# A nanobody against an ACT domain-containing protein from Azospirillum

An arginine on one strand of the target, an ACT domain-containing protein from Azospirillum, met two loops of the starting nanobody at once, CDR1 and CDR3. The site extended over neighbouring strands to a short helix near the target's C-terminus. All structures and changes in binding described here were computed, not measured.

Target: MSTLLNTVSTAATPMSAPDARPTAPGRQVAFSLLADADPGTLPRILELVAKRGHVPLSLRSDCIGDSLAIEMKVGDLPQAETDHICRCLSQIPMVARVTVTDVTADSAALLAAAE

Starting nanobody: EVQLVESGGGLVQPGGSLRLSCAASGRTISNFVLAWYRQAPGKGRELVAGILSPFLTAYADSVKGRFTISRDNAKNTLYLQMNSLRPEDTAVYYCAAYEPSTGERVGLGEEQLKYWGQGTLVTVSS

Predicted starting complex, target first:
């Protein structure tokens, strides 16, 4: 990911610019993907999150015919970063659908929306 | 267009078991978000359980450990296995579903669920 966050610096802050992406300690997010069962699909997905500095807590895929069902959990992920990753994953040509679920522990699990 | 039809409700004694079925027609629901809701007499509808992805399910605290949601994609059918039933489980049980769009933050909120069945009555009474 070319540092769109890094290319927009606040020149008004003299000694330093904000340098770290915000975190959301404890917030776990599941990205659920439906994609083509192409050899390049999983590598592209993983490269995207690696470029943003994330290590998935878990990754699972099941191959069903010519399709992959993929779930990738990422921890400590704030909403803005979640939305950004979701948009980038949706742009991968082999990926047909990306949805997001907040699966923070307790999964309070009814996922009654924490709006 | 999707049609959902629940079945399997009835009268059962406390401690008993029932299995509810929700048959879907019109479209395959294998990629849908699926839920069971219930409405007790004089109360609003409340979430019981849901399937948000092939790898993720959720339950209301009041039913955890007693109820199990599942589906059979070959039969295009959603199930709710209810064990250790209590009088407070007495309600009309509804099956509900929607197909999420890409980019969507999925959930089991009543307003997100587009398709609803007609309900099946479960009465737990001594």
């Amino acid at each position: 990911m070319s540092t769109l966050l890094n290319t927009v610096s606040t020149a008004a802050t003299p000694m330093s610019a904000p340098d770290a992406r915000p975190t959301a300690p404890g917030r776990q997010v599941a990205f659920s993907l439906l994609a083509d069962a192409d050899p390049g699909t999983l590598p592209r997905i993983l490269e995207l999150v690696a470029k943003r500095g994330h290590v998935p807590l878990s990754l699972r895929s099941d191959c069903i015919g010519d399709s992959l069902a993929i779930e990738m959990k990422v921890g400590d992920l704030p909403q803005a970063e979640t939305d950004h990753i979701c948009r980038c994953l949706s742009q991968i040509p082999m990926v047909a659908r990306v949805t997001v679920t907040d699966v923070t522990a307790d999964s309070a699990a009814l996922l009654a929306a924490a709006e | 267009e999707v049609q959902l039809v629940e079945s399997g409700g009835g009268l059962v004694q406390p401690g008993g078991s029932l299995r509810l079925s929700c048959a879907a027609s019109g479209r395959t629901i294998s990629n849908f978000v699926l839920a069971w809701y219930r409405q007790a007499p004089g109360k609003g509808r409340e979430l019981v359980a849901g399937i948000l992805s092939p790898f993720l399910t959720a339950y209301a605290d009041s039913v955890k450990g007693r109820f199990t949601i599942s589906r059979d994609n070959a039969k295009n059918t959603l199930y709710l296995q209810m064990n250790s039933l209590r009088p407070e489980d007495t309600a009309v049980y509804y099956c509900a579903a929607y197909e999420p769009s890409t980019g969507e933050r999925v959930g089991l909120g009543e307003e997100q669920l587009k398709y609803w069945g007609q309900g099946t009555l479960v009465t737990v009474s001594s």

Residues are numbered sequentially along each chain, not by an antibody convention. Every mutation was in the nanobody, and each candidate was built from and compared with the incumbent, the best design up to that point.

1. Leu52Glu put an acid in place of a CDR2 leucine that rested against target Leu111. Its predicted effect was to reduce binding greatly, and the starting design remained the incumbent. No reliable pose emerged. A carboxylate was probably costly to bury beside a hydrophobic side chain.

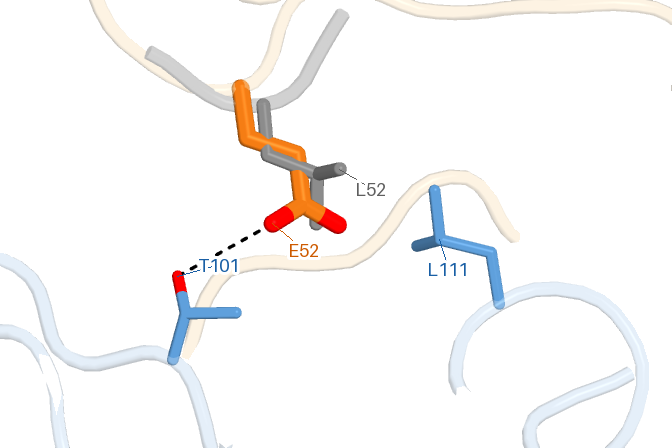
Leu52Glu near target Thr101 and Leu111, with the old side chain gray, the new one orange and target residues blue. Each close-up shows one of several predicted models, with close polar atoms joined by dashes; a bond that most other predictions lack is treated as absent in the text.

2. Ser101Arg and Gly103Leu altered CDR3, where the serine grazed target Arg97, Val98 and Thr99, and the glycine shared a backbone hydrogen bond with Val98. All told, predicted binding was about the same, and neither mutation was kept. Arg101 stayed peripheral, while Leu103 retained the backbone bond and reached target Cys86 and Arg87. Nanobody Thr102 lost its hydrogen bond to target Ser90, so gain and loss may have cancelled.

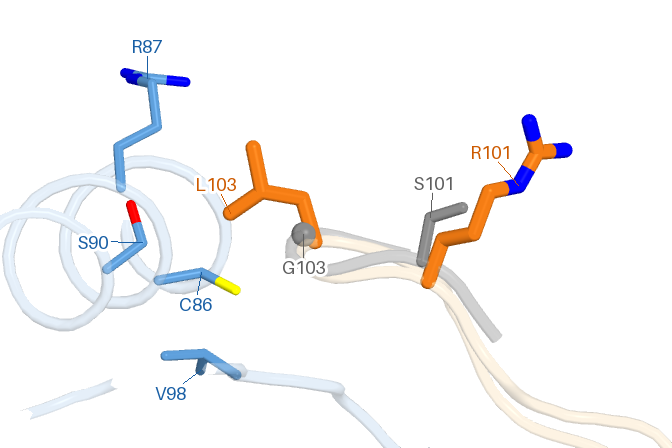
Gly103Leu and Ser101Arg with target Cys86, Arg87, Ser90 and Val98.

3. Phe55Asn and Val106Asn made two hydrophobic positions polar. The CDR2 phenylalanine lay across target Arg60, Asp62, Ala69, Ile70 and Glu71; the CDR3 valine touched target Thr99 and Thr101 and paired with the Val100 backbone. The candidate was a heavy loser in predicted binding and was discarded. It could not be placed with confidence. Lost nonpolar packing was a likely cause, at either position or both.

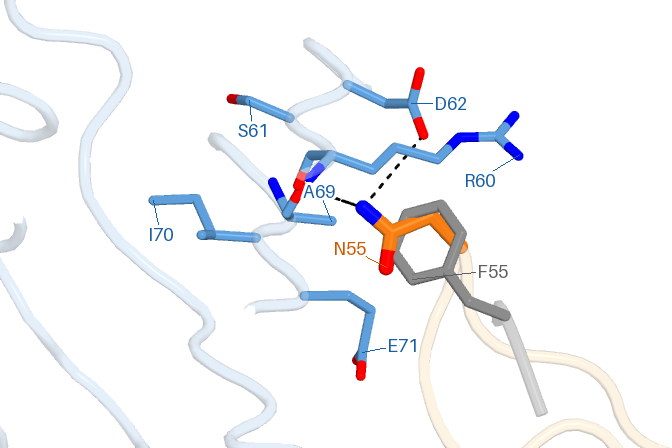
Phe55Asn with target Arg60, Asp62, Ala69, Ile70 and Glu71.

4. Ser53Lys lengthened a CDR2 residue that only brushed target Ser32 and Glu71. Relative to the incumbent, it cut predicted binding sharply, and serine stayed. No dependable pose was found. Although Glu71 offered an opposite charge, there may have been too little room for lysine.

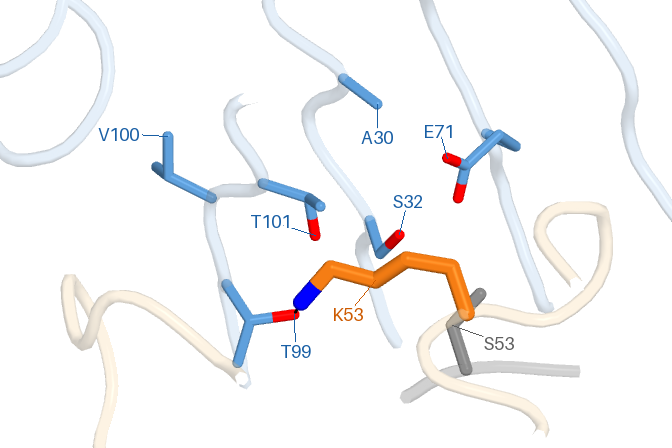
Ser53Lys with target Ser32, Glu71 and Thr99.

5. Leu56Tyr replaced a CDR2 leucine seated on target Thr101 and Val103. On balance, the candidate was expected to bind more weakly and was set aside. Tyrosine kept only the Val103 contact, and nanobody Arg105 lost its salt bridge to target Asp83. The flat ring apparently fitted less well than the branched leucine.

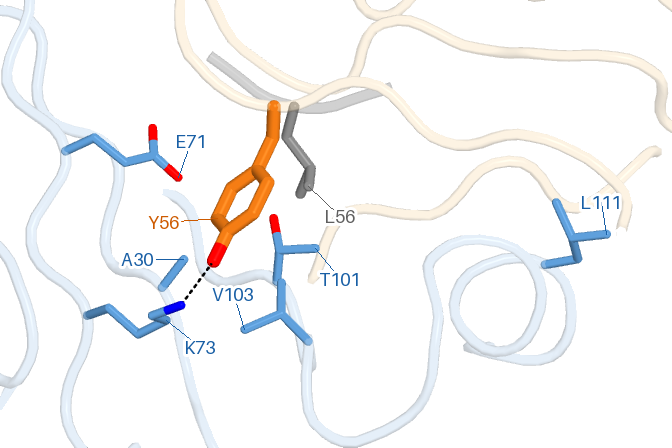
Leu56Tyr with target Glu71, Thr101 and Val103.

6. Ser53Arg and Phe55Leu changed both the serine near target Ser32 and Glu71 and the ring spanning the target's Arg60 and Glu71 strands. The pair counted as a large predicted loss and was dropped. Without a trustworthy pose, the causes could only be inferred: crowding at position 53, as suspected for lysine, or reduced coverage at position 55.

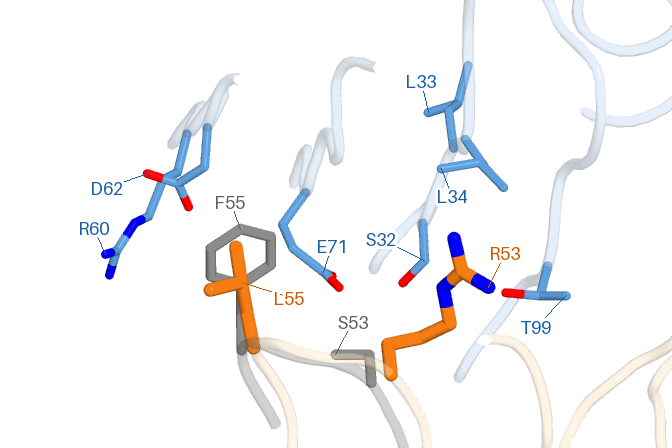
Phe55Leu and Ser53Arg with target Ser32, Arg60, Asp62 and Glu71.

7. Pro100Leu replaced a CDR3 proline that lay against target Arg97 and Thr99 and hydrogen-bonded to Arg97 through its backbone. The effect on computed binding was a steep fall, so proline was retained. The complex had no convincing arrangement. The compact proline ring may have held the loop in a shape suited to the target strand.

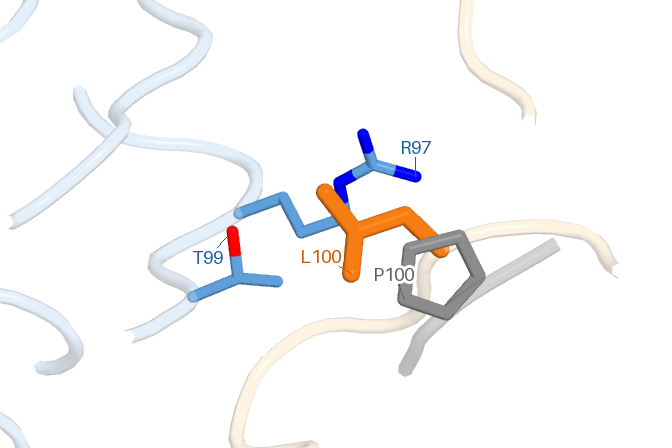
Pro100Leu, laid onto the earlier design's pose, with target Arg97 and Thr99.

8. Gly107Arg added a long, charged side chain at a CDR3 position that had no steady target contact. Overall, the candidate was predicted to bind more strongly and became the incumbent. Arg107 hydrogen-bonded to the backbone of target Leu110 and Ala113 and leaned on Leu111, plausibly exploiting the free carbonyls at a helix end. The pose shifted, bringing nanobody Leu47 onto target Ala108 and Ala112, and nanobody Leu52 onto target Thr101. Nanobody Ala58, Thr102 and Arg105 lost their respective contacts with target Leu110, Ser90 and Asp83.

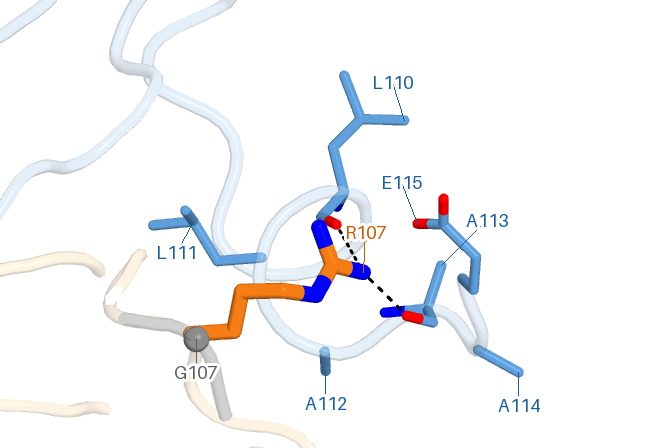
Gly107Arg with the target segment from Leu110 to Glu115.

9. Thr102Gly removed the side chain of a CDR3 residue that touched target Arg97 and hydrogen-bonded to the Val98 backbone. It was a loser by a wide margin in predicted binding and was not kept. No reliable pose remained. Glycine probably both gave up packing and loosened the loop.

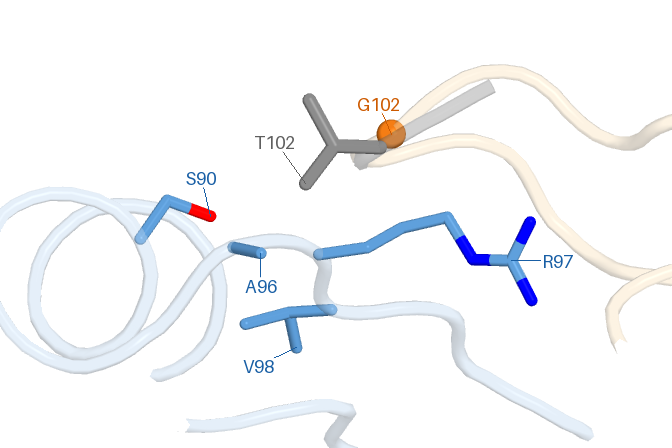
Thr102Gly with target Ser90, Ala96, Arg97 and Val98.

10. Leu52Pro and Pro54Phe remodelled CDR2, where the leucine contacted target Thr101 and Leu111, and the proline target Ile64 and Ala69. Their joint effect was to improve predicted binding greatly, and both entered the incumbent. Pro52 kept the leucine's partners, while Phe54 covered target Ser32, Leu33, Leu34 and Ala69. Nanobody Ser53 gained a hydrogen bond to target Ser32, and nanobody Leu56 reached target Glu71. In exchange, nanobody Phe55 left target Ser61 and Ile70, and nanobody Pro100 lost its backbone bond to target Arg97. Broader coverage of the sheet may have helped, as may the relocated proline.

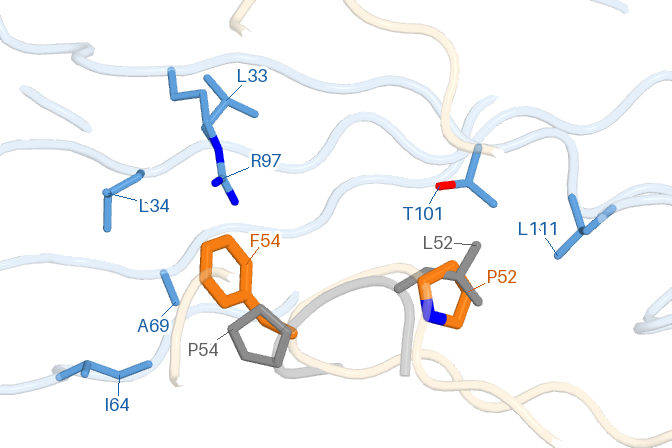
Pro54Phe and Leu52Pro with target Leu33, Leu34, Ile64, Ala69, Thr101 and Leu111.

11. Phe54Val shrank the side chain lying on target Ser32 to Leu34 and Ala69. Arg107Gly removed the arginine, which by then bonded to the backbone of target Leu111 and Ala113 and formed a salt bridge with Glu115. Taken together, they weakened modelled binding, and the incumbent stood. Val54 reached only target Ile64 and Ala69, and Gly107 scarcely met target Leu111. Nanobody Tyr59 and Lys64 lost hydrogen bonds to the backbone of target Ala108 and Asp106. Either mutation could have contributed.

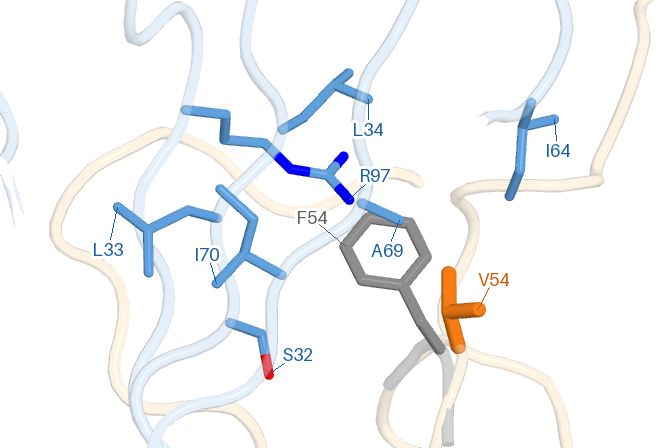
Phe54Val with target Ser32, Leu33, Leu34, Ile64 and Ala69.

12. Ser53Glu replaced the serine now hydrogen-bonded to target Ser32 and Glu71, and Leu108Ile altered a CDR3 residue that held target Leu111 by packing and a backbone bond. The candidate ranked as a predicted loser and was set aside. Ile108 preserved both contacts. Glu53 touched target Ser32, formed a salt bridge with Arg97 and bonded to Thr99, but the serine's hydrogen bonds disappeared, as did that between nanobody Tyr59 and target Ala108. The new bridge may not have repaid placing an acid near target Glu71, though the mutations were not tested apart.

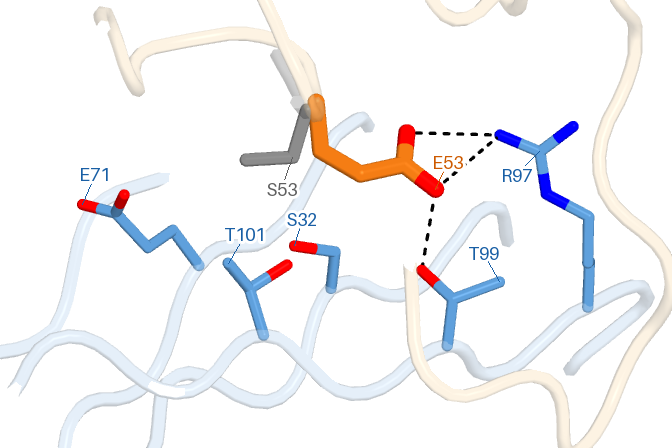
Ser53Glu with target Ser32, Glu71, Arg97 and Thr99.

13. Pro100Trp put a large aromatic group where proline rested on target Arg97 and Thr99. It lowered predicted binding severely, leaving the incumbent unchanged. Tryptophan touched the same residues, but nanobody Asn31 and Ser53 lost their hydrogen bonds to target Arg97 and Glu71, respectively. As with leucine, added bulk or lost rigidity probably disturbed the fit.

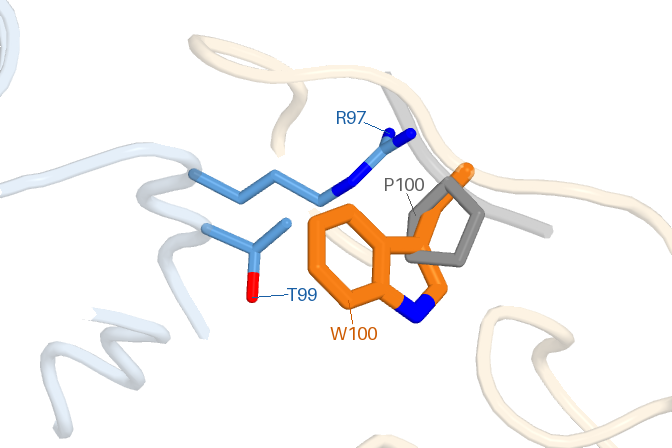
Pro100Trp with target Arg97 and Thr99.

14. Leu108Tyr enlarged the residue that met target Leu111 through both side chain and backbone. All told, the candidate was computed to bind far more weakly and was rejected. Tyr108 lay on target Leu110 and Ala113, and its backbone bond moved to Ala113. Nanobody Leu47 and Ala58 picked up target Leu110, while nanobody Tyr59 and Lys64 lost their bonds to the target backbone. The ring seemed to force a less favourable alignment of the helix.

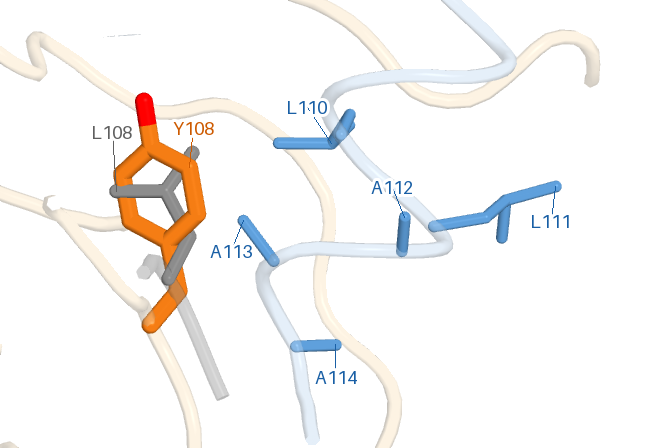
Leu108Tyr with the target segment from Leu110 to Ala114.

15. Val106Met replaced the valine that touched target Thr99 and paired with the Val100 backbone. It proved a major predicted loss, and valine stayed. Methionine kept those contacts and added packing on target Val100 and Thr101, and nanobody Arg105 regained its bridge to target Asp83, so the contacts did not explain the result. Valine's preference for strand geometry, which both methionine and asparagine have less of, may have mattered.

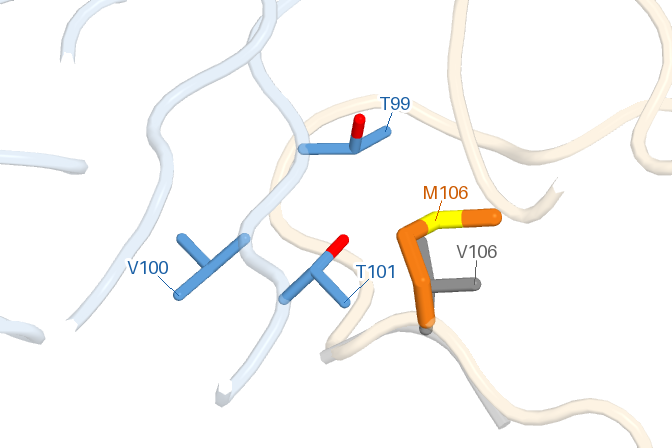
Val106Met with target Thr99, Val100 and Thr101.

16. Phe54Asp put an acid in place of the ring covering target Ser32 to Leu34 and Ala69, and Glu104Asp shortened a CDR3 residue paired with the target Val100 backbone. Their predicted effect was to reduce binding, and neither was adopted. Asp104 kept the backbone bond, whereas Asp54 merely skimmed target Ala69. Lost aromatic packing was the likelier cause, although it was not isolated.

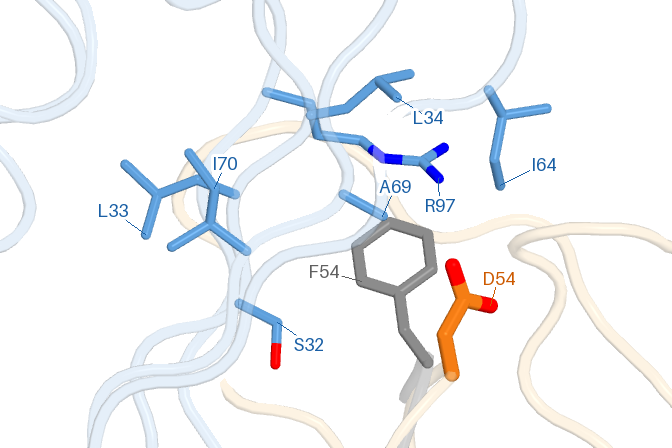
Phe54Asp with target Ser32, Leu33, Leu34 and Ala69.

The best design was candidate 10, carrying Leu52Pro, Pro54Phe and Gly107Arg. It was predicted to bind far better than the starting nanobody, with a confidently modelled interface.

Final nanobody: EVQLVESGGGLVQPGGSLRLSCAASGRTISNFVLAWYRQAPGKGRELVAGIPSFFLTAYADSVKGRFTISRDNAKNTLYLQMNSLRPEDTAVYYCAAYEPSTGERVRLGEEQLKYWGQGTLVTVSS

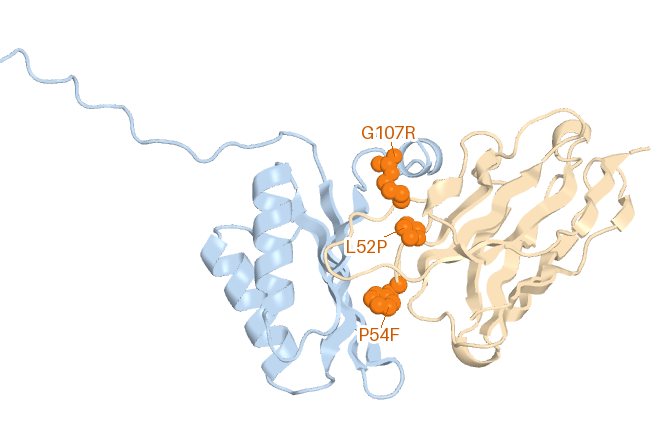
The final complex, with the target pale blue, the nanobody pale orange and side chains that differ from the start as orange spheres.

On the target's sheet, the predictions favoured a largely nonpolar CDR2: proline at 52 together with phenylalanine at 54, another phenylalanine at 55 and leucine at 56, around a small hydrogen-bonding serine at 53. Along the target strand from Arg97 to Val100, they favoured backbone pairing through nanobody positions 103, 104 and 106, supported by rigid Pro100 and the branched side chains of Thr102 and Val106. At the target's terminal helix, they favoured arginine at nanobody position 107, within reach of the target backbone and Glu115, and leucine at 108 against target Leu111.

Nanobody positions 101 and 103 accepted larger residues without predicted gain. The predictions went against candidates with charges at 52 to 54, smaller residues at 54 or 55, glycine at 102, or extra bulk at 56, 100, 106 or 108, even where the larger side chain touched more of the target.